Substitutions in a minibinder against a DUF424 family protein

The target was a DUF424 family protein from Candidatus Naiadarchaeales.

Target sequence: MISYKEYKHGKTDLLIAACDSDLLGKTFHDSEKGLKLEVKKDFYGGSEISAEEFGKQLKKATIANLVGEKTISKAIDLGLVATSSVLKIQGVPHVQIVRGL

Starting binder: MKKFDKKLSKRFNKMFEKYYEEYKKDPEKYELSKELLEEIKDLAKEIKKSLKSSSNKNQFFQQLQYYDVSQKDPASTRFFAKVKRILKRLLQ

All structures and changes in binding described here were predicted by computer, and none was measured.

1. Q65D/K88H changed binder residues that lay against target Leu87 and Leu101, respectively. The mutant was predicted to stabilize the complex and became the template. Asp65 hydrogen-bonded to target His94 and the Gln96 backbone, while His88 stayed on Leu101. The new bonds may have helped anchor helix 3.

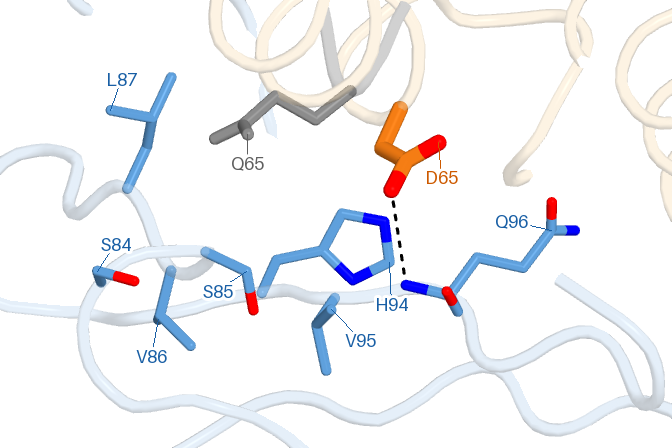
Q65D near target Leu87, His94 and Gln96, with the old side chain gray, the new one orange and target residues blue. These views use one predicted model apiece and draw its polar contacts as dashes; a bond that most other predictions lack is treated as absent in the text.

2. In Q62N/F80L, the outgoing Gln62 had bonded to the backbone of target Ser84 and Ser85, and Phe80 had touched target Gln96. Predicted stability was essentially unchanged, so the template stayed. The shorter Asn62 reached only Ser85, and Leu80 grazed Gln96, suggesting that the lost contacts were dispensable or offset elsewhere.

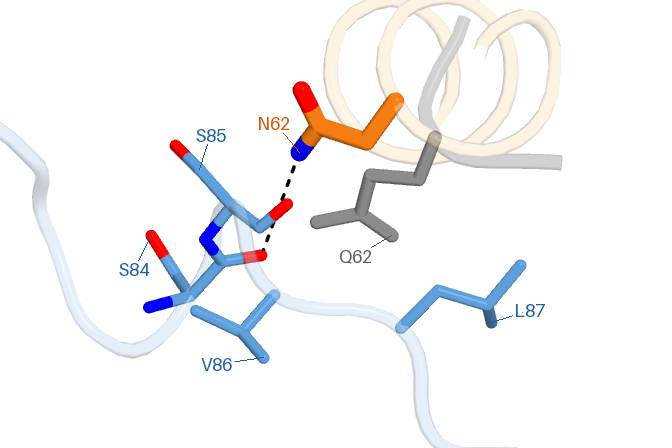
Q62N beside target Ser84 and Ser85.

3. Y66R/R85E replaced a tyrosine nestled among target Leu35, Leu37, Leu87, Ile89 and His94, and an arginine bonded to the target's Arg99 backbone. The pair was predicted to destabilize the complex. The binder shifted, Arg66 sat near target Lys33, and Glu85 lost the backbone bond. Charge repulsion and poorer coverage of the hydrophobic patch were plausible causes.

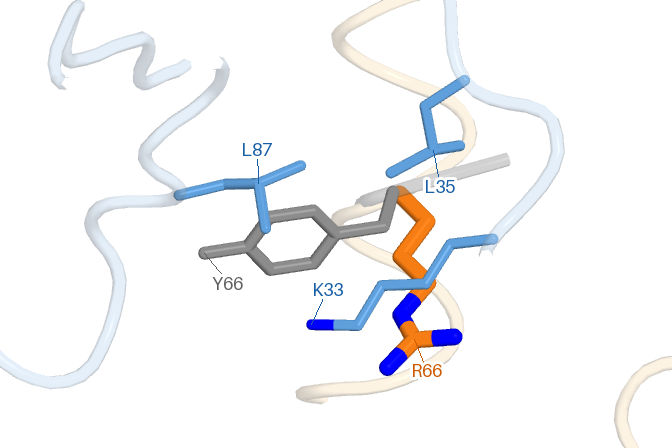
Y66R near target Lys33, Leu35 and Leu87, with the old binder overlaid on the new pose.

4. Q71L/K72E altered Gln71, bonded to the backbone of target Lys36 and Glu38, and Lys72, which brushed target Lys40 and Phe43. Destabilization was predicted. In a shifted pose, Glu72 formed a salt bridge with Lys40 but also approached Glu38. That repulsion, along with leucine's inability to replace glutamine's hydrogen bonds, may have outweighed the bridge.

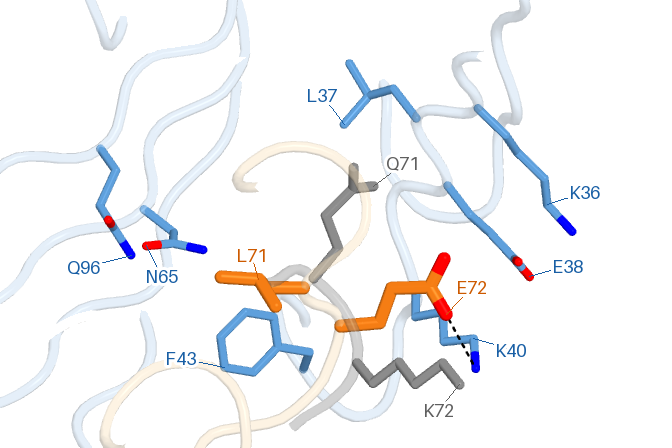
Q71L/K72E near target Lys36, Glu38 and Lys40.

5. S70Q/R78F exchanged Ser70, whose backbone bonded to target Asn65, and Arg78, which contacted target Tyr7, His9 and Leu15 and paired with Asp13. The complex was predicted to be stabilized, making this the new template. Gln70 reached target Leu35, and Phe78 settled among target Tyr7, His9, Leu15, Ile63 and their neighbors. As the binder repositioned, its Tyr19, Tyr23 and Pro27 engaged His9. An aromatic ring probably suited this partly hydrophobic surface, although its effect was not isolated.

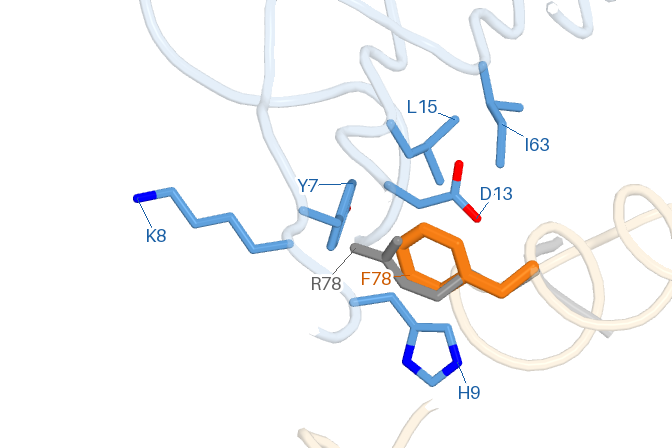
R78F among target Tyr7, Lys8, His9, Asp13, Leu15 and Ile63.

6. D65R/K82Y changed Asp65, by now only skimming target Ser85 and Leu87, and Lys82, which rested on target His9. This made no appreciable difference to predicted stability, and the template was kept. Arg65 bonded to the target's Ser84 backbone, and Tyr82 to His9 and Asp13. Losses elsewhere, including the bond from binder Pro27 to His9, may have canceled these gains.

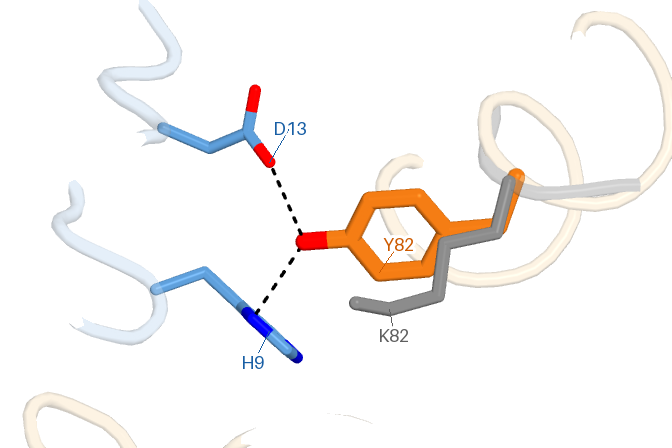
K82Y beside target His9 and Asp13.

7. K72Y/A81Y put tyrosines in place of Lys72, on target Lys40, and Ala81, on target Ile63 and Val98. The mutant was predicted to destabilize the complex severely. Tyr72 found no lasting partner, while Tyr81 added contacts with target Gln96 and Leu101. Its bulk may have forced the accompanying shift, in which binder Tyr19 and Glu28 lost their bonds to target His9 and Gly10.

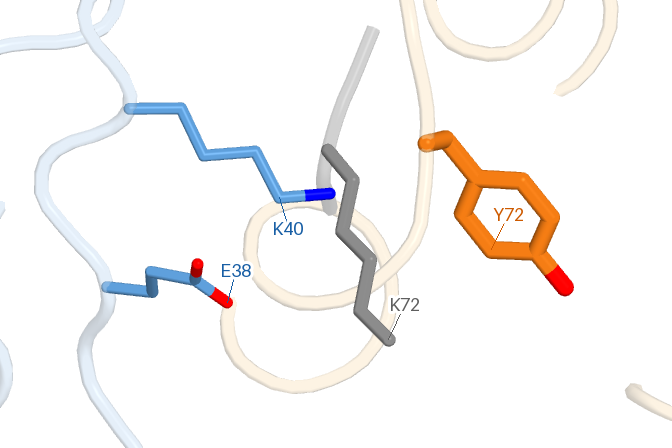
K72Y near target Glu38 and Lys40.

8. P27S/P74E removed two prolines, the first bonded through its backbone to target His9 and the second resting on target Tyr7 and Phe43. The prediction was a less stable complex. Ser27 scarcely reached His9, and Glu74 retained only Tyr7. A charged side chain was probably a poor match for the aromatic pair, and serine may have loosened the binder's loop.

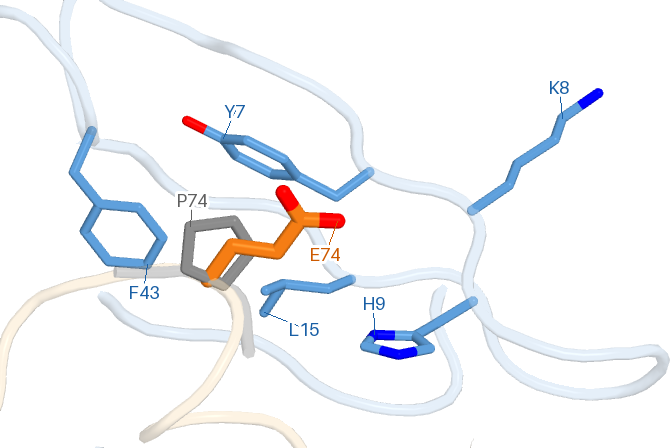
P74E near target Tyr7 and Phe43.

9. M1Y/P27S combined the same change at Pro27 with replacement of Met1, which had grazed target Lys33. This combination was predicted to destabilize the complex. Neither new residue held a contact, and binder Tyr19, Tyr23 and Glu28 again lost contacts with target His9 and Gly10. The recurring loss suggested that proline's rigidity helped organize this region.

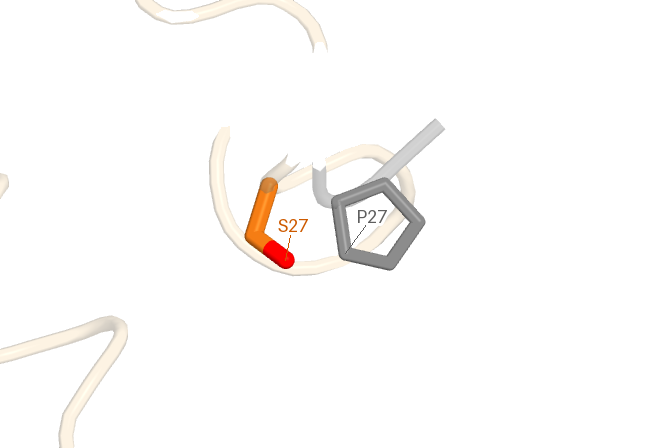
P27S, with the old binder overlaid on the new pose and no target residue close enough to draw.

10. V69I/D73E enlarged Val69, seated against target Leu37, Leu87, Ile89 and His94, and Asp73, at the fringe of target Phe43. Predicted stability fell. Ile69 kept only Leu37 and His94, Glu73 remained peripheral, and the binder lost bonds to target His9 and Gly10. There may have been too little room for a larger residue at position 69.

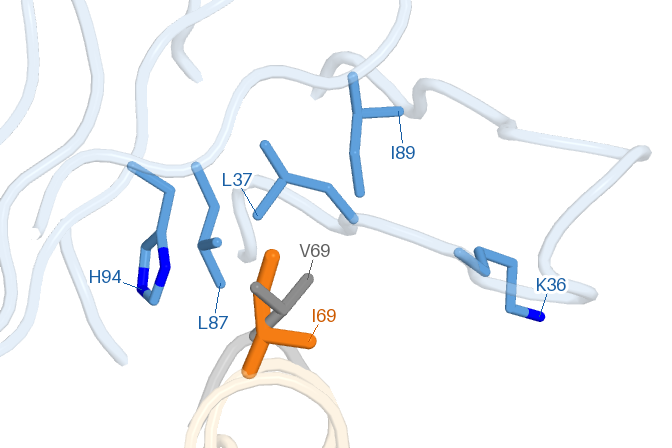
V69I near target Leu37, Leu87, Ile89 and His94.

11. P74F/R85W replaced Pro74, on target Tyr7 and Phe43, and Arg85, which paired with target Asp13 and contacted Val98 and the Arg99 backbone. Strong destabilization was predicted. Trp85 kept the latter two contacts but could not form the salt bridge. Phe74 left Phe43 for target His9 and Leu15, possibly crowding binder Phe78, which lost Tyr7.

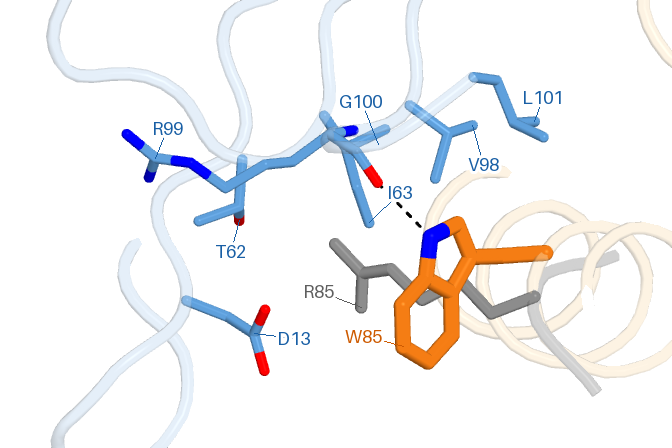
R85W near target Asp13, Val98, Arg99 and Leu101.

12. V69A/K72N shortened Val69, on the target patch around Leu37 and His94, and Lys72, on target Lys40. These substitutions were predicted to stabilize the complex and were carried into the template. Ala69 made only faint contact, but Asn72 lay against target Phe43 and Tyr44 and hydrogen-bonded to Tyr44, Asn65 and the Glu38 backbone. A compact amide, able to donate and accept hydrogen bonds, seemed well matched to this site, and alanine may have made room for it to approach.

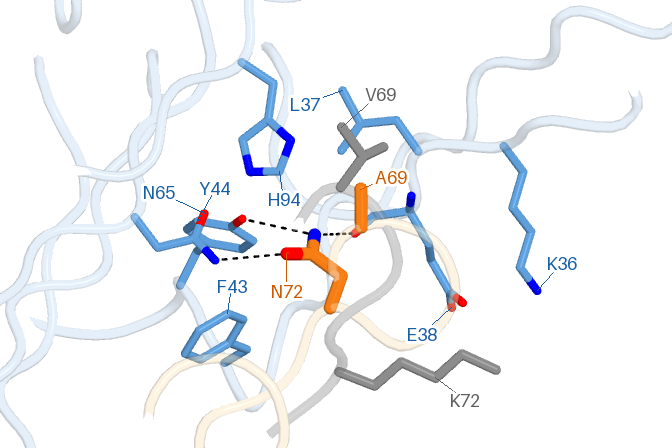
V69A/K72N near target Leu37, Glu38, Phe43, Tyr44, Asn65 and His94.

13. D26E/K82Y changed Asp26, which had no steady target contact, and Lys82, still on target His9. The complex was predicted to be destabilized. Glu26 stayed unengaged, and Tyr82 bonded to His9 while binder Pro27 lost its own bond there. As in mutant 6, tyrosine appeared to trade one interaction for another, though Glu26 could also have contributed.

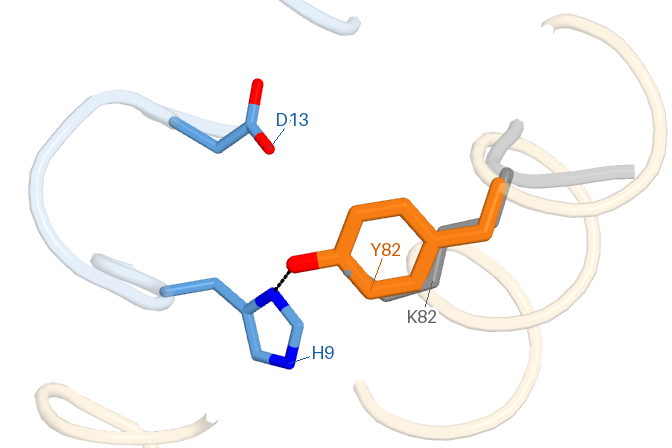
K82Y next to target His9 and Asp13.

14. D26E/F79L involved two binder residues without steady target contacts. The mutant was predicted to destabilize the complex greatly. Neither replacement engaged the target, and only the contact between binder Asp65 and target Gln96 disappeared. The contacts did not explain so large an effect; Phe79 may have supported the binder's own fold.

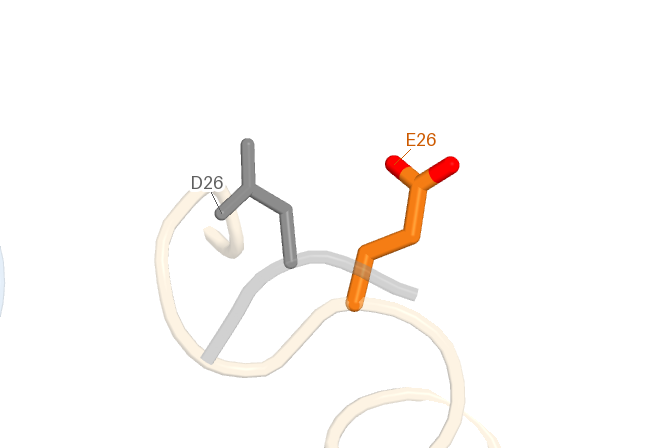
D26E, with no target residue close enough to draw.

15. S50V/P74K altered Ser50, which made no lasting target contact, and Pro74, on target Tyr7 and Phe43. A large drop in stability was predicted. Val50 gained no partner, and Lys74 kept only Tyr7. Like glutamate and phenylalanine before it, lysine lost Phe43, suggesting that proline's compact ring fitted this spot particularly well.

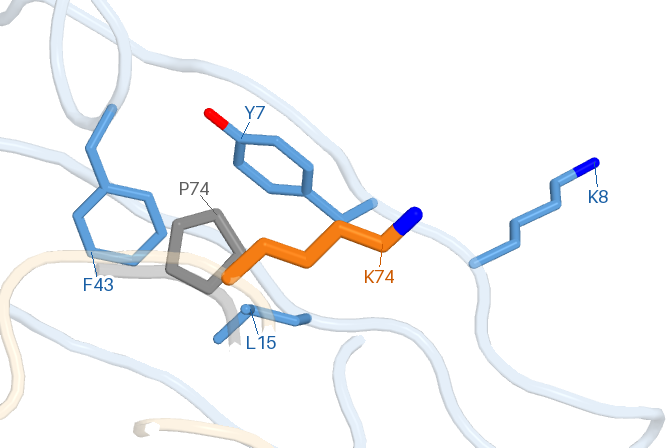
P74K near target Tyr7 and Phe43.

16. K29N/N72I replaced Lys29, which brushed target Gly10, and Asn72, bonded to target Glu38, Tyr44 and Asn65. The pair was predicted to destabilize the complex. Asn29 made no steady contact. Ile72 lay against target Lys40 and Phe43, but its nonpolar side chain could not reproduce asparagine's hydrogen bonds, the likely cost.

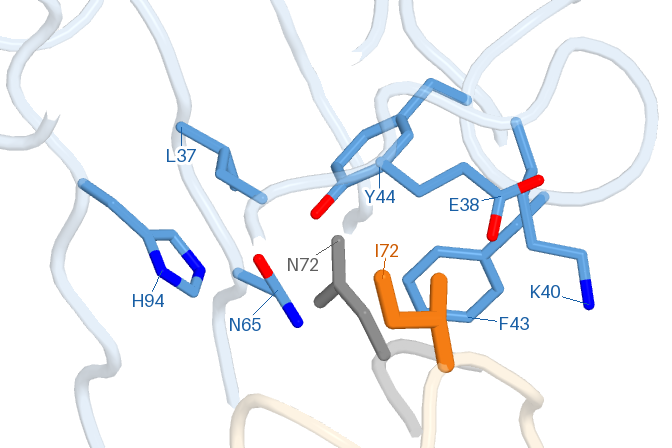
N72I near target Glu38, Lys40, Phe43, Tyr44 and Asn65.

17. Q62D/T77V changed Gln62, which touched target Leu87 and bonded to the Ser84 backbone, and Thr77, which touched target Leu15 and bonded to Asn65. The complex was predicted to be markedly destabilized. Asp62 disengaged, while Val77 kept Leu15 and reached target Phe43 but lacked a hydroxyl for Asn65. Either lost bond may have mattered, although Asn62 had earlier been tolerated without the one to Ser84.

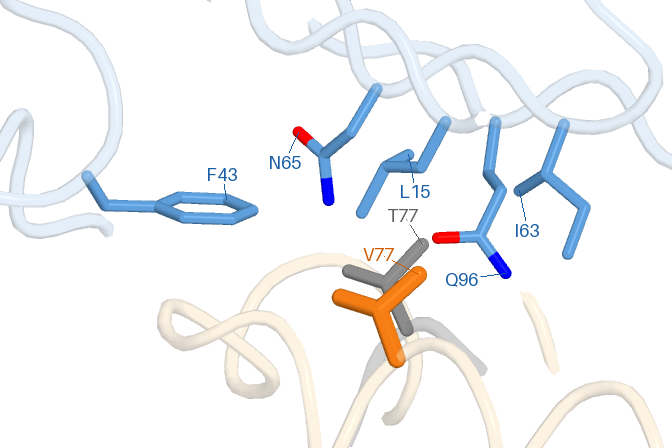
T77V near target Leu15, Phe43 and Asn65.

Mutant 12 was the best design overall, carrying Q65D/V69A/S70Q/K72N/R78F/K88H. It was predicted to form a much more stable complex than the starting binder, with a confidently modelled interface.

Final binder: MKKFDKKLSKRFNKMFEKYYEEYKKDPEKYELSKELLEEIKDLAKEIKKSLKSSSNKNQFFQQLDYYDAQQNDPASTFFFAKVKRILHRLLQ

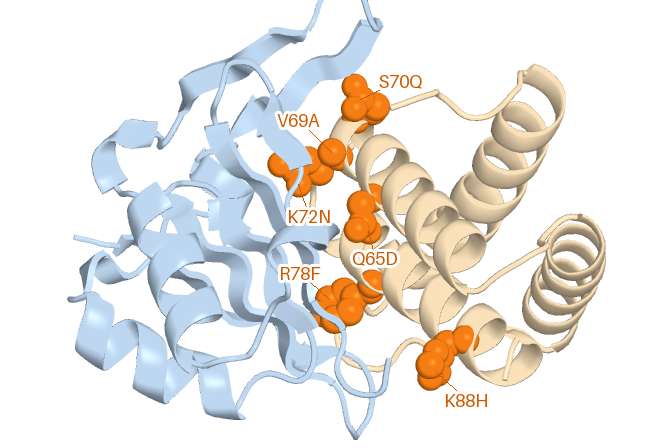
The final complex, with the target pale blue, the binder pale orange and side chains that differ from the start as orange spheres.

The predictions favored ring-bearing residues over the target's hydrophobic patches: Tyr66 on Leu35, Leu87 and Ile89, Pro74 on Tyr7 and Phe43, and Phe78 among Tyr7, His9, Leu15 and Ile63. They favored small side chains at binder positions 69 and 81, and neutral hydrogen-bonding ones at 62, 72 and 77, with Asn72 and Thr77 both engaging target Asn65. Binder Arg85 supplied a positive charge for target Asp13, while Tyr19, Tyr23, Pro27 and Glu28 held the target around His9 and Gly10.

Disfavored mutants placed a charge at binder position 66 or 74, added bulk at 69 or 81, removed the polar groups at 72 or 77, or replaced Pro27, Phe79 or Arg85. Extra contacts alone did not ensure a predicted gain. Because substitutions always came in pairs, each single-position preference remained an inference.